# A nanobody against a Bacillota LSM domain-containing protein

A helical glutamate lies beside the largely strand-built site that this nanobody faces on an LSM domain-containing protein from Bacillota. Structures and binding outcomes here all come from computation, not experiment.

Target: MTERELFDCLGKNVKIIFKDGQILEGFCEGFDTENDNAPRKASIDIRQKNSSHCVVAFADEIEKIELTDN

Starting nanobody: QVQLVESGGGLVQAGGSLRLSCAVSGRISSSRSVGWFRQAPGKEREFVATIFWSLSTALYADSVKGRFTISRDTAKNMVFLQMNSLKIEDTALYYCAVASTPYNILFDEEEDYGYWGQGTQVTVSS

Numbering is sequential along each chain, without an antibody scheme. Initially, nanobody Ser56 and Thr57 hydrogen-bond to target Glu61, while Ala58 and Tyr60 pair backbones with target Val56 and Cys54.

Each design mutates the incumbent, the best nanobody so far, which stands until explicitly replaced. Target residues are marked as such; all others are the nanobody's.

## p.Phe52Gly/p.Ala58Thr

Problem: What follows from removing one CDR2 side chain and enlarging another?

Solution: Predicted binding is reduced, and no reliable pose emerges. Glycine cannot reproduce Phe52's packing on target Gln22, while threonine may crowd the backbone pairing with target Val56.

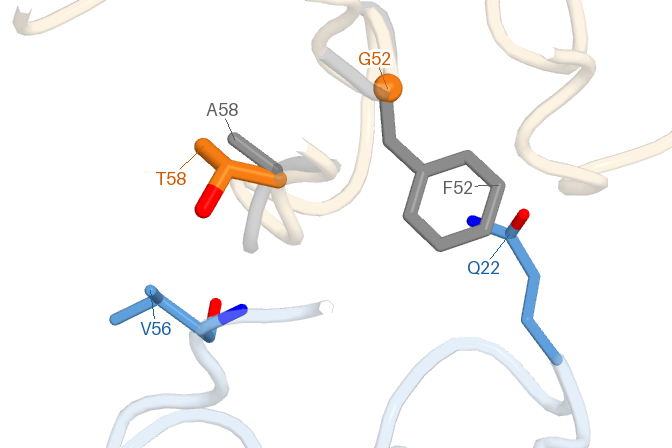
p.Phe52Gly/p.Ala58Thr overlaid on the incumbent's pose near target Gln22 and Val56, with old side chains gray, new ones orange and target residues blue. Only one of the repeated predictions is pictured each time, with dashes for its possible hydrogen bonds; only those that persist from model to model count as bonds in the text.

## p.Phe52Lys/p.Leu59Tyr

Problem: How do a charge and a ring fare in CDR2?

Solution: Computed binding goes down, leaving placement uncertain. Lysine brings charge where Phe52 meets target Gln22; tyrosine may be too broad for Leu59's place against target His53, Cys54 and Val55.

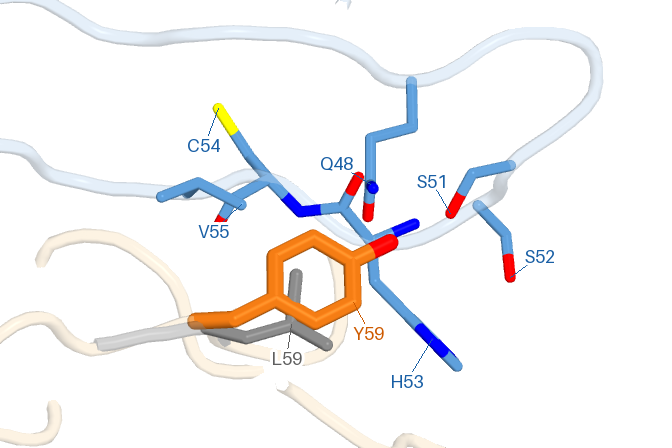
p.Leu59Tyr overlaid on the incumbent's pose near target His53, Cys54 and Val55.

## p.Leu55Phe/p.Asp108Tyr

Problem: What happens when CDR2 and CDR3 each gain a ring?

Solution: Predicted binding is improved, making this the incumbent. Phe55 keeps leucine's contacts with target Phe18, Asp20 and Glu61. Tyr108 still rests against target His53 but loses aspartate's hydrogen bond. Broader aromatic surfaces may help, though neither mutation is tested alone.

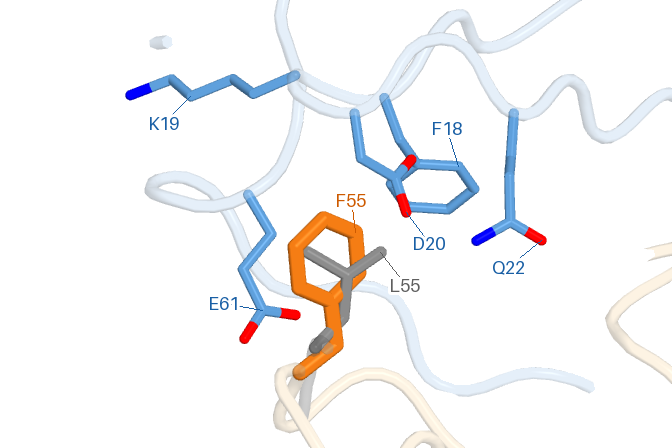
p.Leu55Phe near target Phe18, Asp20 and Glu61.

## p.Ala58Trp/p.Ile105Ser

Problem: How does enlarging CDR2's alanine combine with shrinking a CDR3 isoleucine?

Solution: Computed binding goes down sharply, with no dependable pose. Tryptophan may obstruct backbone pairing with target Val56, and serine lacks the nonpolar bulk that Ile105 sets against target Phe18.

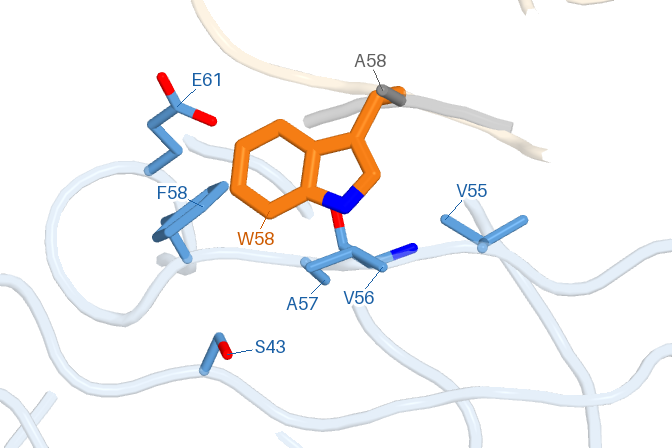
p.Ala58Trp overlaid on the incumbent's pose near target Val56 and Phe58.

## p.Leu59Trp/p.Asn104Gln

Problem: What do larger side chains do at these CDR2 and CDR3 positions?

Solution: Predicted binding is greatly reduced, and the pose is unresolved. Asn104 only grazes target Gln22, so suspicion falls more on tryptophan crowding target His53 and Val55.

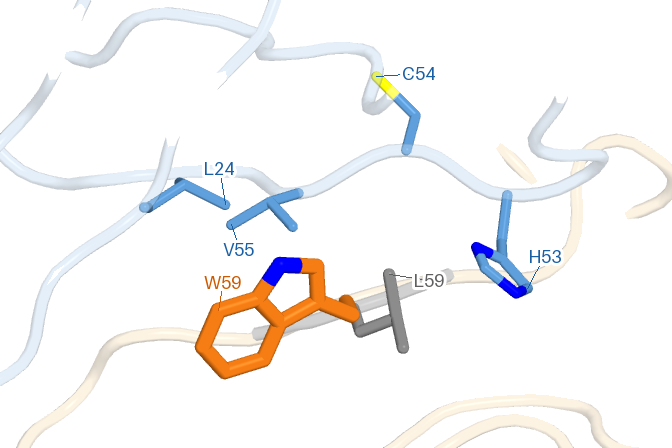
p.Leu59Trp overlaid on the incumbent's pose near target His53 and Val55.

## p.Phe52Asn/p.Ala58Val

Problem: What results from an amide and a branched side chain in CDR2?

Solution: Computed binding goes down steeply, without a trustworthy pose. Asparagine offers target Gln22 less packing surface, and valine, like threonine, branches beside the backbone that pairs with target Val56. Either could matter.

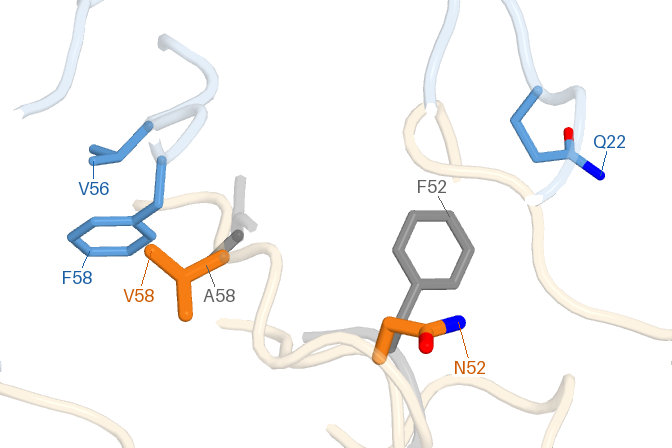
p.Phe52Asn/p.Ala58Val near target Gln22 and Val56.

## p.Phe55Arg/p.Leu106Met

Problem: How does arginine in CDR2 fare alongside methionine in CDR3?

Solution: Predicted binding is much reduced, and placement is doubtful. Despite nearby target Asp20 and Glu61, position 55 may need nonpolar contact with target Phe18 more than charge. The incumbent's Leu106 only brushes target Gln48.

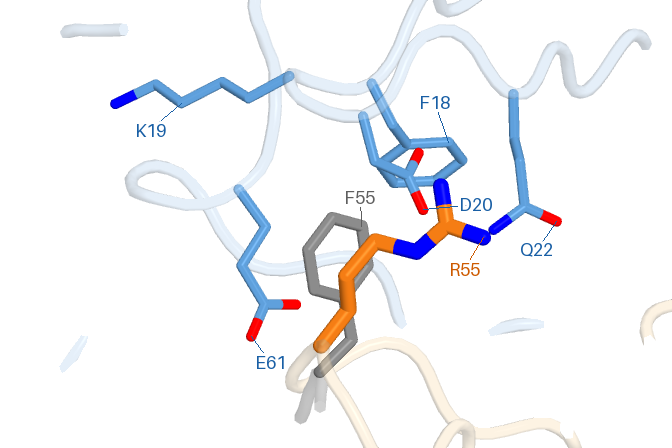
p.Phe55Arg overlaid on the incumbent's pose near target Phe18, Asp20 and Glu61.

## p.Ser56Asp/p.Thr57Leu

Problem: What happens when two neighboring CDR2 hydroxyls are replaced?

Solution: Computed binding goes down markedly, with no secure pose. Both hydroxyls hydrogen-bond to target Glu61 in the incumbent. Aspartate could repel that carboxylate, and leucine's side chain cannot donate to it.

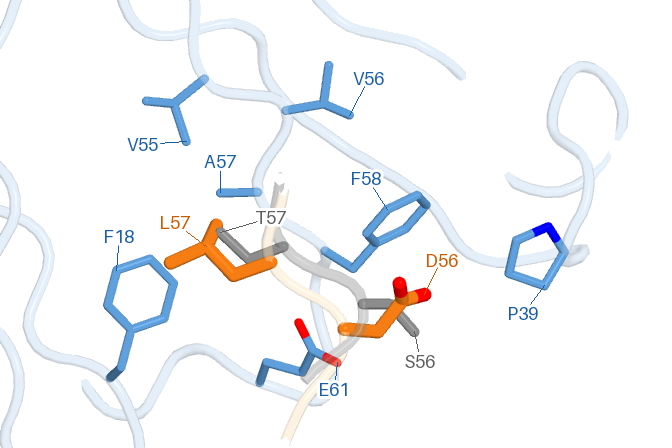
p.Ser56Asp/p.Thr57Leu overlaid on the incumbent's pose near target Phe58 and Glu61.

## p.Thr57Ile/p.Leu106Trp

Problem: What does extra nonpolar bulk do in CDR2 and CDR3?

Solution: A large reduction in predicted binding accompanies an uncertain pose. Isoleucine keeps threonine's branching but lacks the hydroxyl that bonds to target Glu61 and the backbone of target Phe58. Trp106 may also clash.

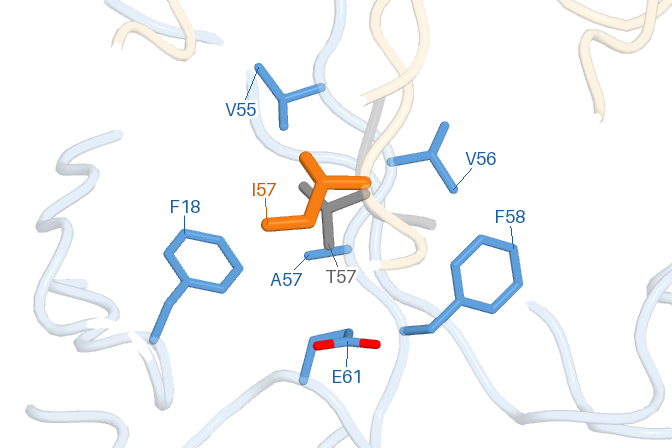
p.Thr57Ile near target Phe18, Phe58 and Glu61.

## p.Thr57Tyr/p.Ala58Phe

Problem: How do adjacent rings affect CDR2?

Solution: Predicted binding is strongly reduced, and no clear pose forms. Tyrosine's hydroxyl probably sits too far out to replace threonine's at target Glu61, while phenylalanine may disrupt pairing with target Val56.

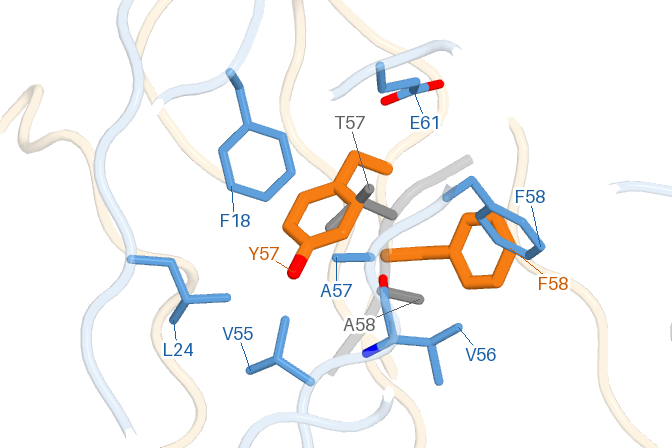
p.Thr57Tyr/p.Ala58Phe near target Phe18, Val56 and Glu61.

## p.Thr57Gly/p.Leu59Gly

Problem: What do two glycines do to CDR2?

Solution: Computed binding goes down heavily, leaving the pose undetermined. Side chains that contact target Phe18, Glu61, His53 and Val55 disappear, and added flexibility may loosen the strand pairing.

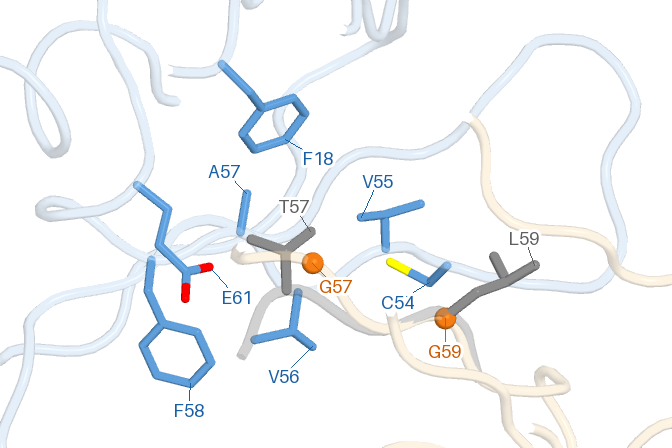
p.Thr57Gly/p.Leu59Gly overlaid on the incumbent's pose near target Phe18, Val55 and Glu61.

## p.Phe55Asn/p.Thr57Asn

Problem: What is the effect of two asparagines in CDR2?

Solution: Predicted binding is greatly reduced, with placement unreliable. Both original residues lean on target Phe18. Amides probably cover that ring poorly, and Asn57 may miss threonine's hydrogen-bond geometry.

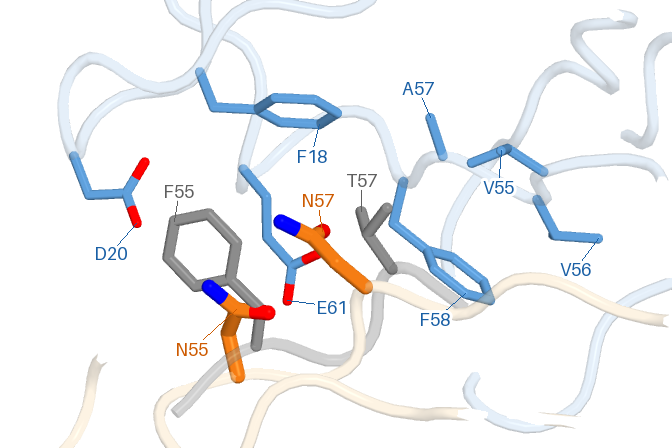
p.Phe55Asn/p.Thr57Asn overlaid on the incumbent's pose near target Phe18 and Glu61.

## p.Ser56Asp/p.Leu106Ile

Problem: How does CDR2 aspartate fare with a leucine isomer in CDR3?

Solution: Computed binding goes down sharply, again without a credible pose. Thr57 remains and the CDR3 change is conservative, which strengthens, without proving, the case for repulsion between Asp56 and target Glu61.

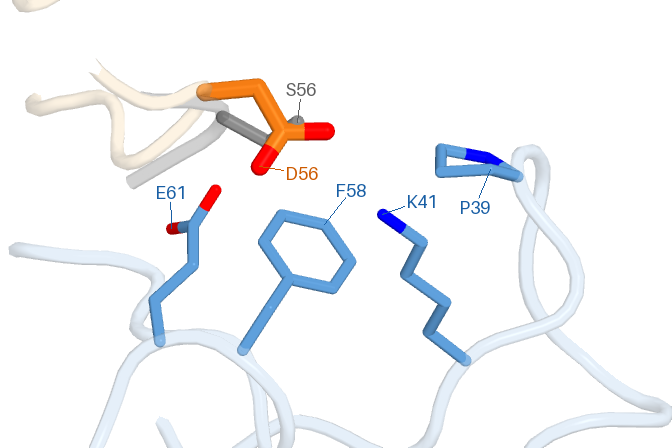
p.Ser56Asp overlaid on the incumbent's pose near target Phe58 and Glu61.

## p.Ser56Asn/p.Thr57Val

Problem: What if neutral groups replace both CDR2 hydroxyls?

Solution: Predicted binding is much reduced, and the pose is unsettled. Valine mimics threonine's shape, suggesting that the hydroxyl facing target Glu61 matters, although Asn56 could share responsibility.

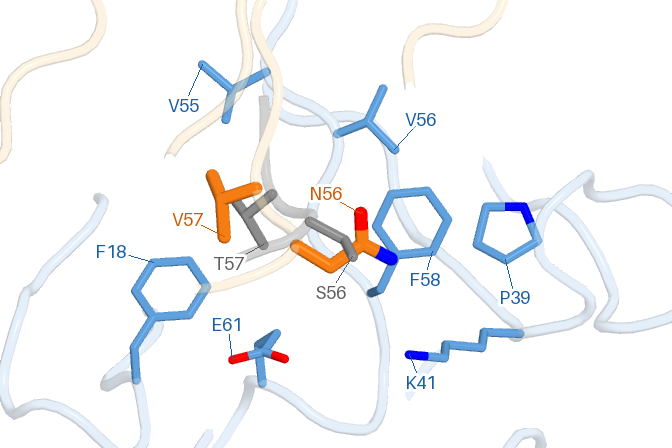
p.Ser56Asn/p.Thr57Val near target Phe58 and Glu61.

## p.Ile105Leu/p.Leu106Thr

Problem: What follows from reshaping two neighboring CDR3 side chains?

Solution: Computed binding goes down steeply, with no firm pose. Ile105 touches target Phe18 and Leu106 only skims target Gln48; these contacts do not explain so large a loss.

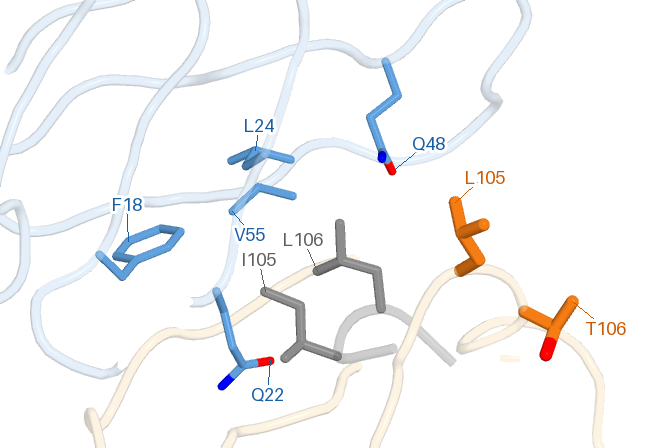
p.Ile105Leu/p.Leu106Thr overlaid on the incumbent's pose near target Phe18 and Gln48.

## p.Phe52Arg/p.Leu106Ile

Problem: How does arginine at CDR2 position 52 combine with isoleucine in CDR3?

Solution: Predicted binding is reduced, and placement stays uncertain. Like lysine, arginine may suit the packing against target Gln22 poorly, though Ile106 could contribute.

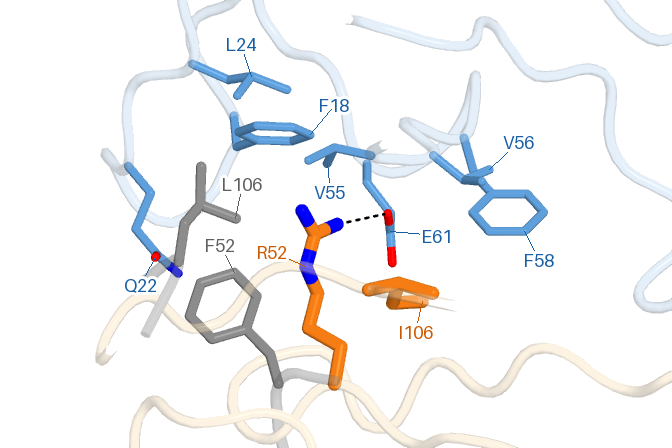
p.Phe52Arg/p.Leu106Ile near target Phe18 and Gln22.

## p.Phe52Met/p.Leu59Asn

Problem: What do a flexible thioether and an amide bring to CDR2?

Solution: Predicted binding is greatly improved, and this becomes the incumbent. Met52 only grazes target Asp20 and Gln22. Asn59 loses leucine's contact with target Cys54 but keeps target His53 and Val55, adding a hydrogen bond to the histidine. Ser56 loses its side-chain bond to target Glu61. The new bond or an easier fit at position 52 may help, but contacts alone hardly explain the gain's size.

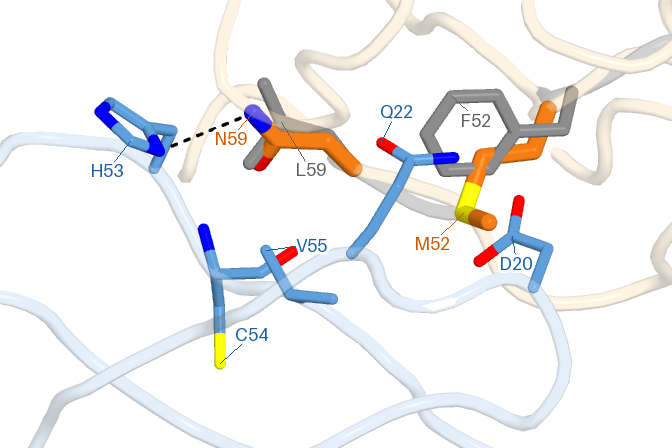
p.Phe52Met/p.Leu59Asn near target Asp20, Gln22, His53 and Val55.

## p.Ser56His/p.Asn59Met

Problem: How do histidine and a further methionine change CDR2?

Solution: Computed binding goes up, giving a new incumbent. His56 keeps serine's contact with target Phe58, reaches target Pro39 and restores a side-chain hydrogen bond to target Glu61, plausibly contributing to the gain. Met59 packs against target His53 and Val55 without asparagine's hydrogen bond, so that bond appears dispensable. Phe47's contact with target His53 and Ile105's backbone bond to target Gln22 are also lost.

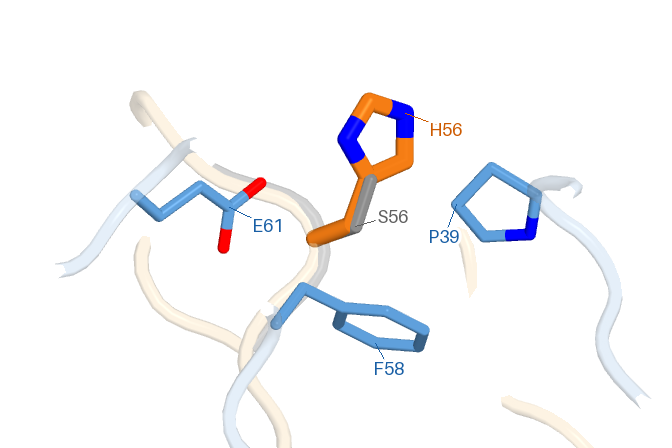
p.Ser56His near target Pro39, Phe58 and Glu61.

## p.Thr57Ser/p.Ile105Lys

Problem: What happens when CDR2 loses a methyl group and CDR3 gains a charge?

Solution: Predicted binding is sharply reduced, with no convincing pose. Serine retains the hydroxyl but offers less packing against target Phe18 and Ala57. Lysine brings charge where Ile105 meets nonpolar target Phe18 and Leu24. Either may be responsible.

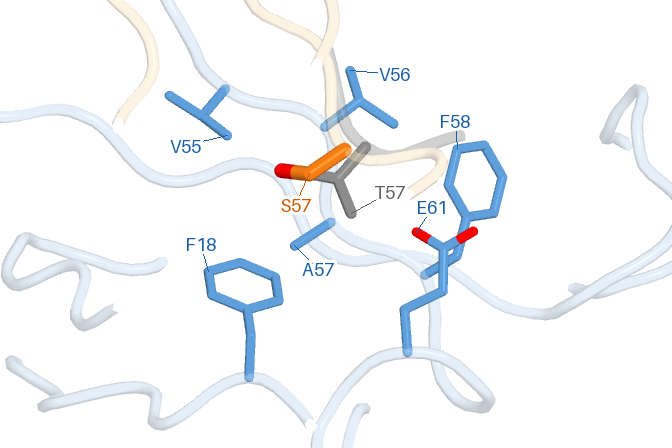
p.Thr57Ser overlaid on the incumbent's pose near target Phe18, Ala57 and Glu61.

## What the predictions favor

The best design carries p.Phe52Met/p.Leu55Phe/p.Ser56His/p.Leu59Met/p.Asp108Tyr. Its predicted binding is greatly improved over the start, and its modelled interface is confident.

Final nanobody: QVQLVESGGGLVQAGGSLRLSCAVSGRISSSRSVGWFRQAPGKEREFVATIMWSFHTAMYADSVKGRFTISRDTAKNMVFLQMNSLKIEDTALYYCAVASTPYNILFYEEEDYGYWGQGTQVTVSS

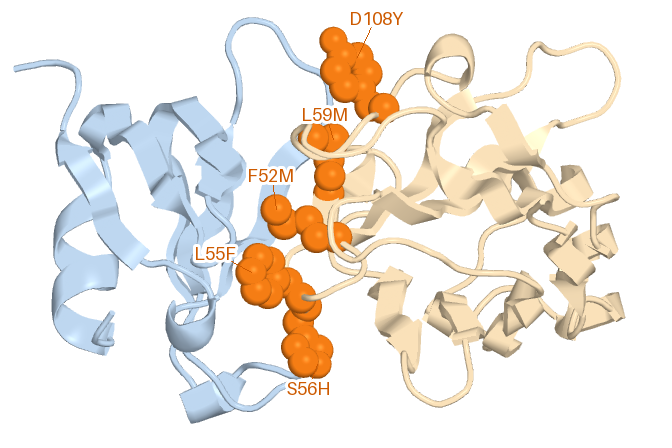
The final complex, with the target pale blue, the nanobody pale orange and side chains differing from the start as orange spheres.

Because mutations come in pairs, individual preferences are inferences. The predictions favor hydrogen-bond donors facing target Glu61: histidine at 56 and threonine at 57. Every design replacing Thr57 loses predicted binding.

Around target Phe18, they favor nonpolar cover from Met52, Phe55 and Ile105. Small Ala58 and framework Tyr60 maintain the strand pairing, while framework Asp62 and Lys65, never varied, form salt bridges with target Arg47 and Asp45. Target His53 accommodates Tyr108 and a medium-sized residue such as Met59, with target Val55 contacted by Met59 and Leu106.

The predictions argue against acid at 56, positive charge at 52, 55 or 105, anything larger than alanine at 58, and aromatic rings or glycine at 59.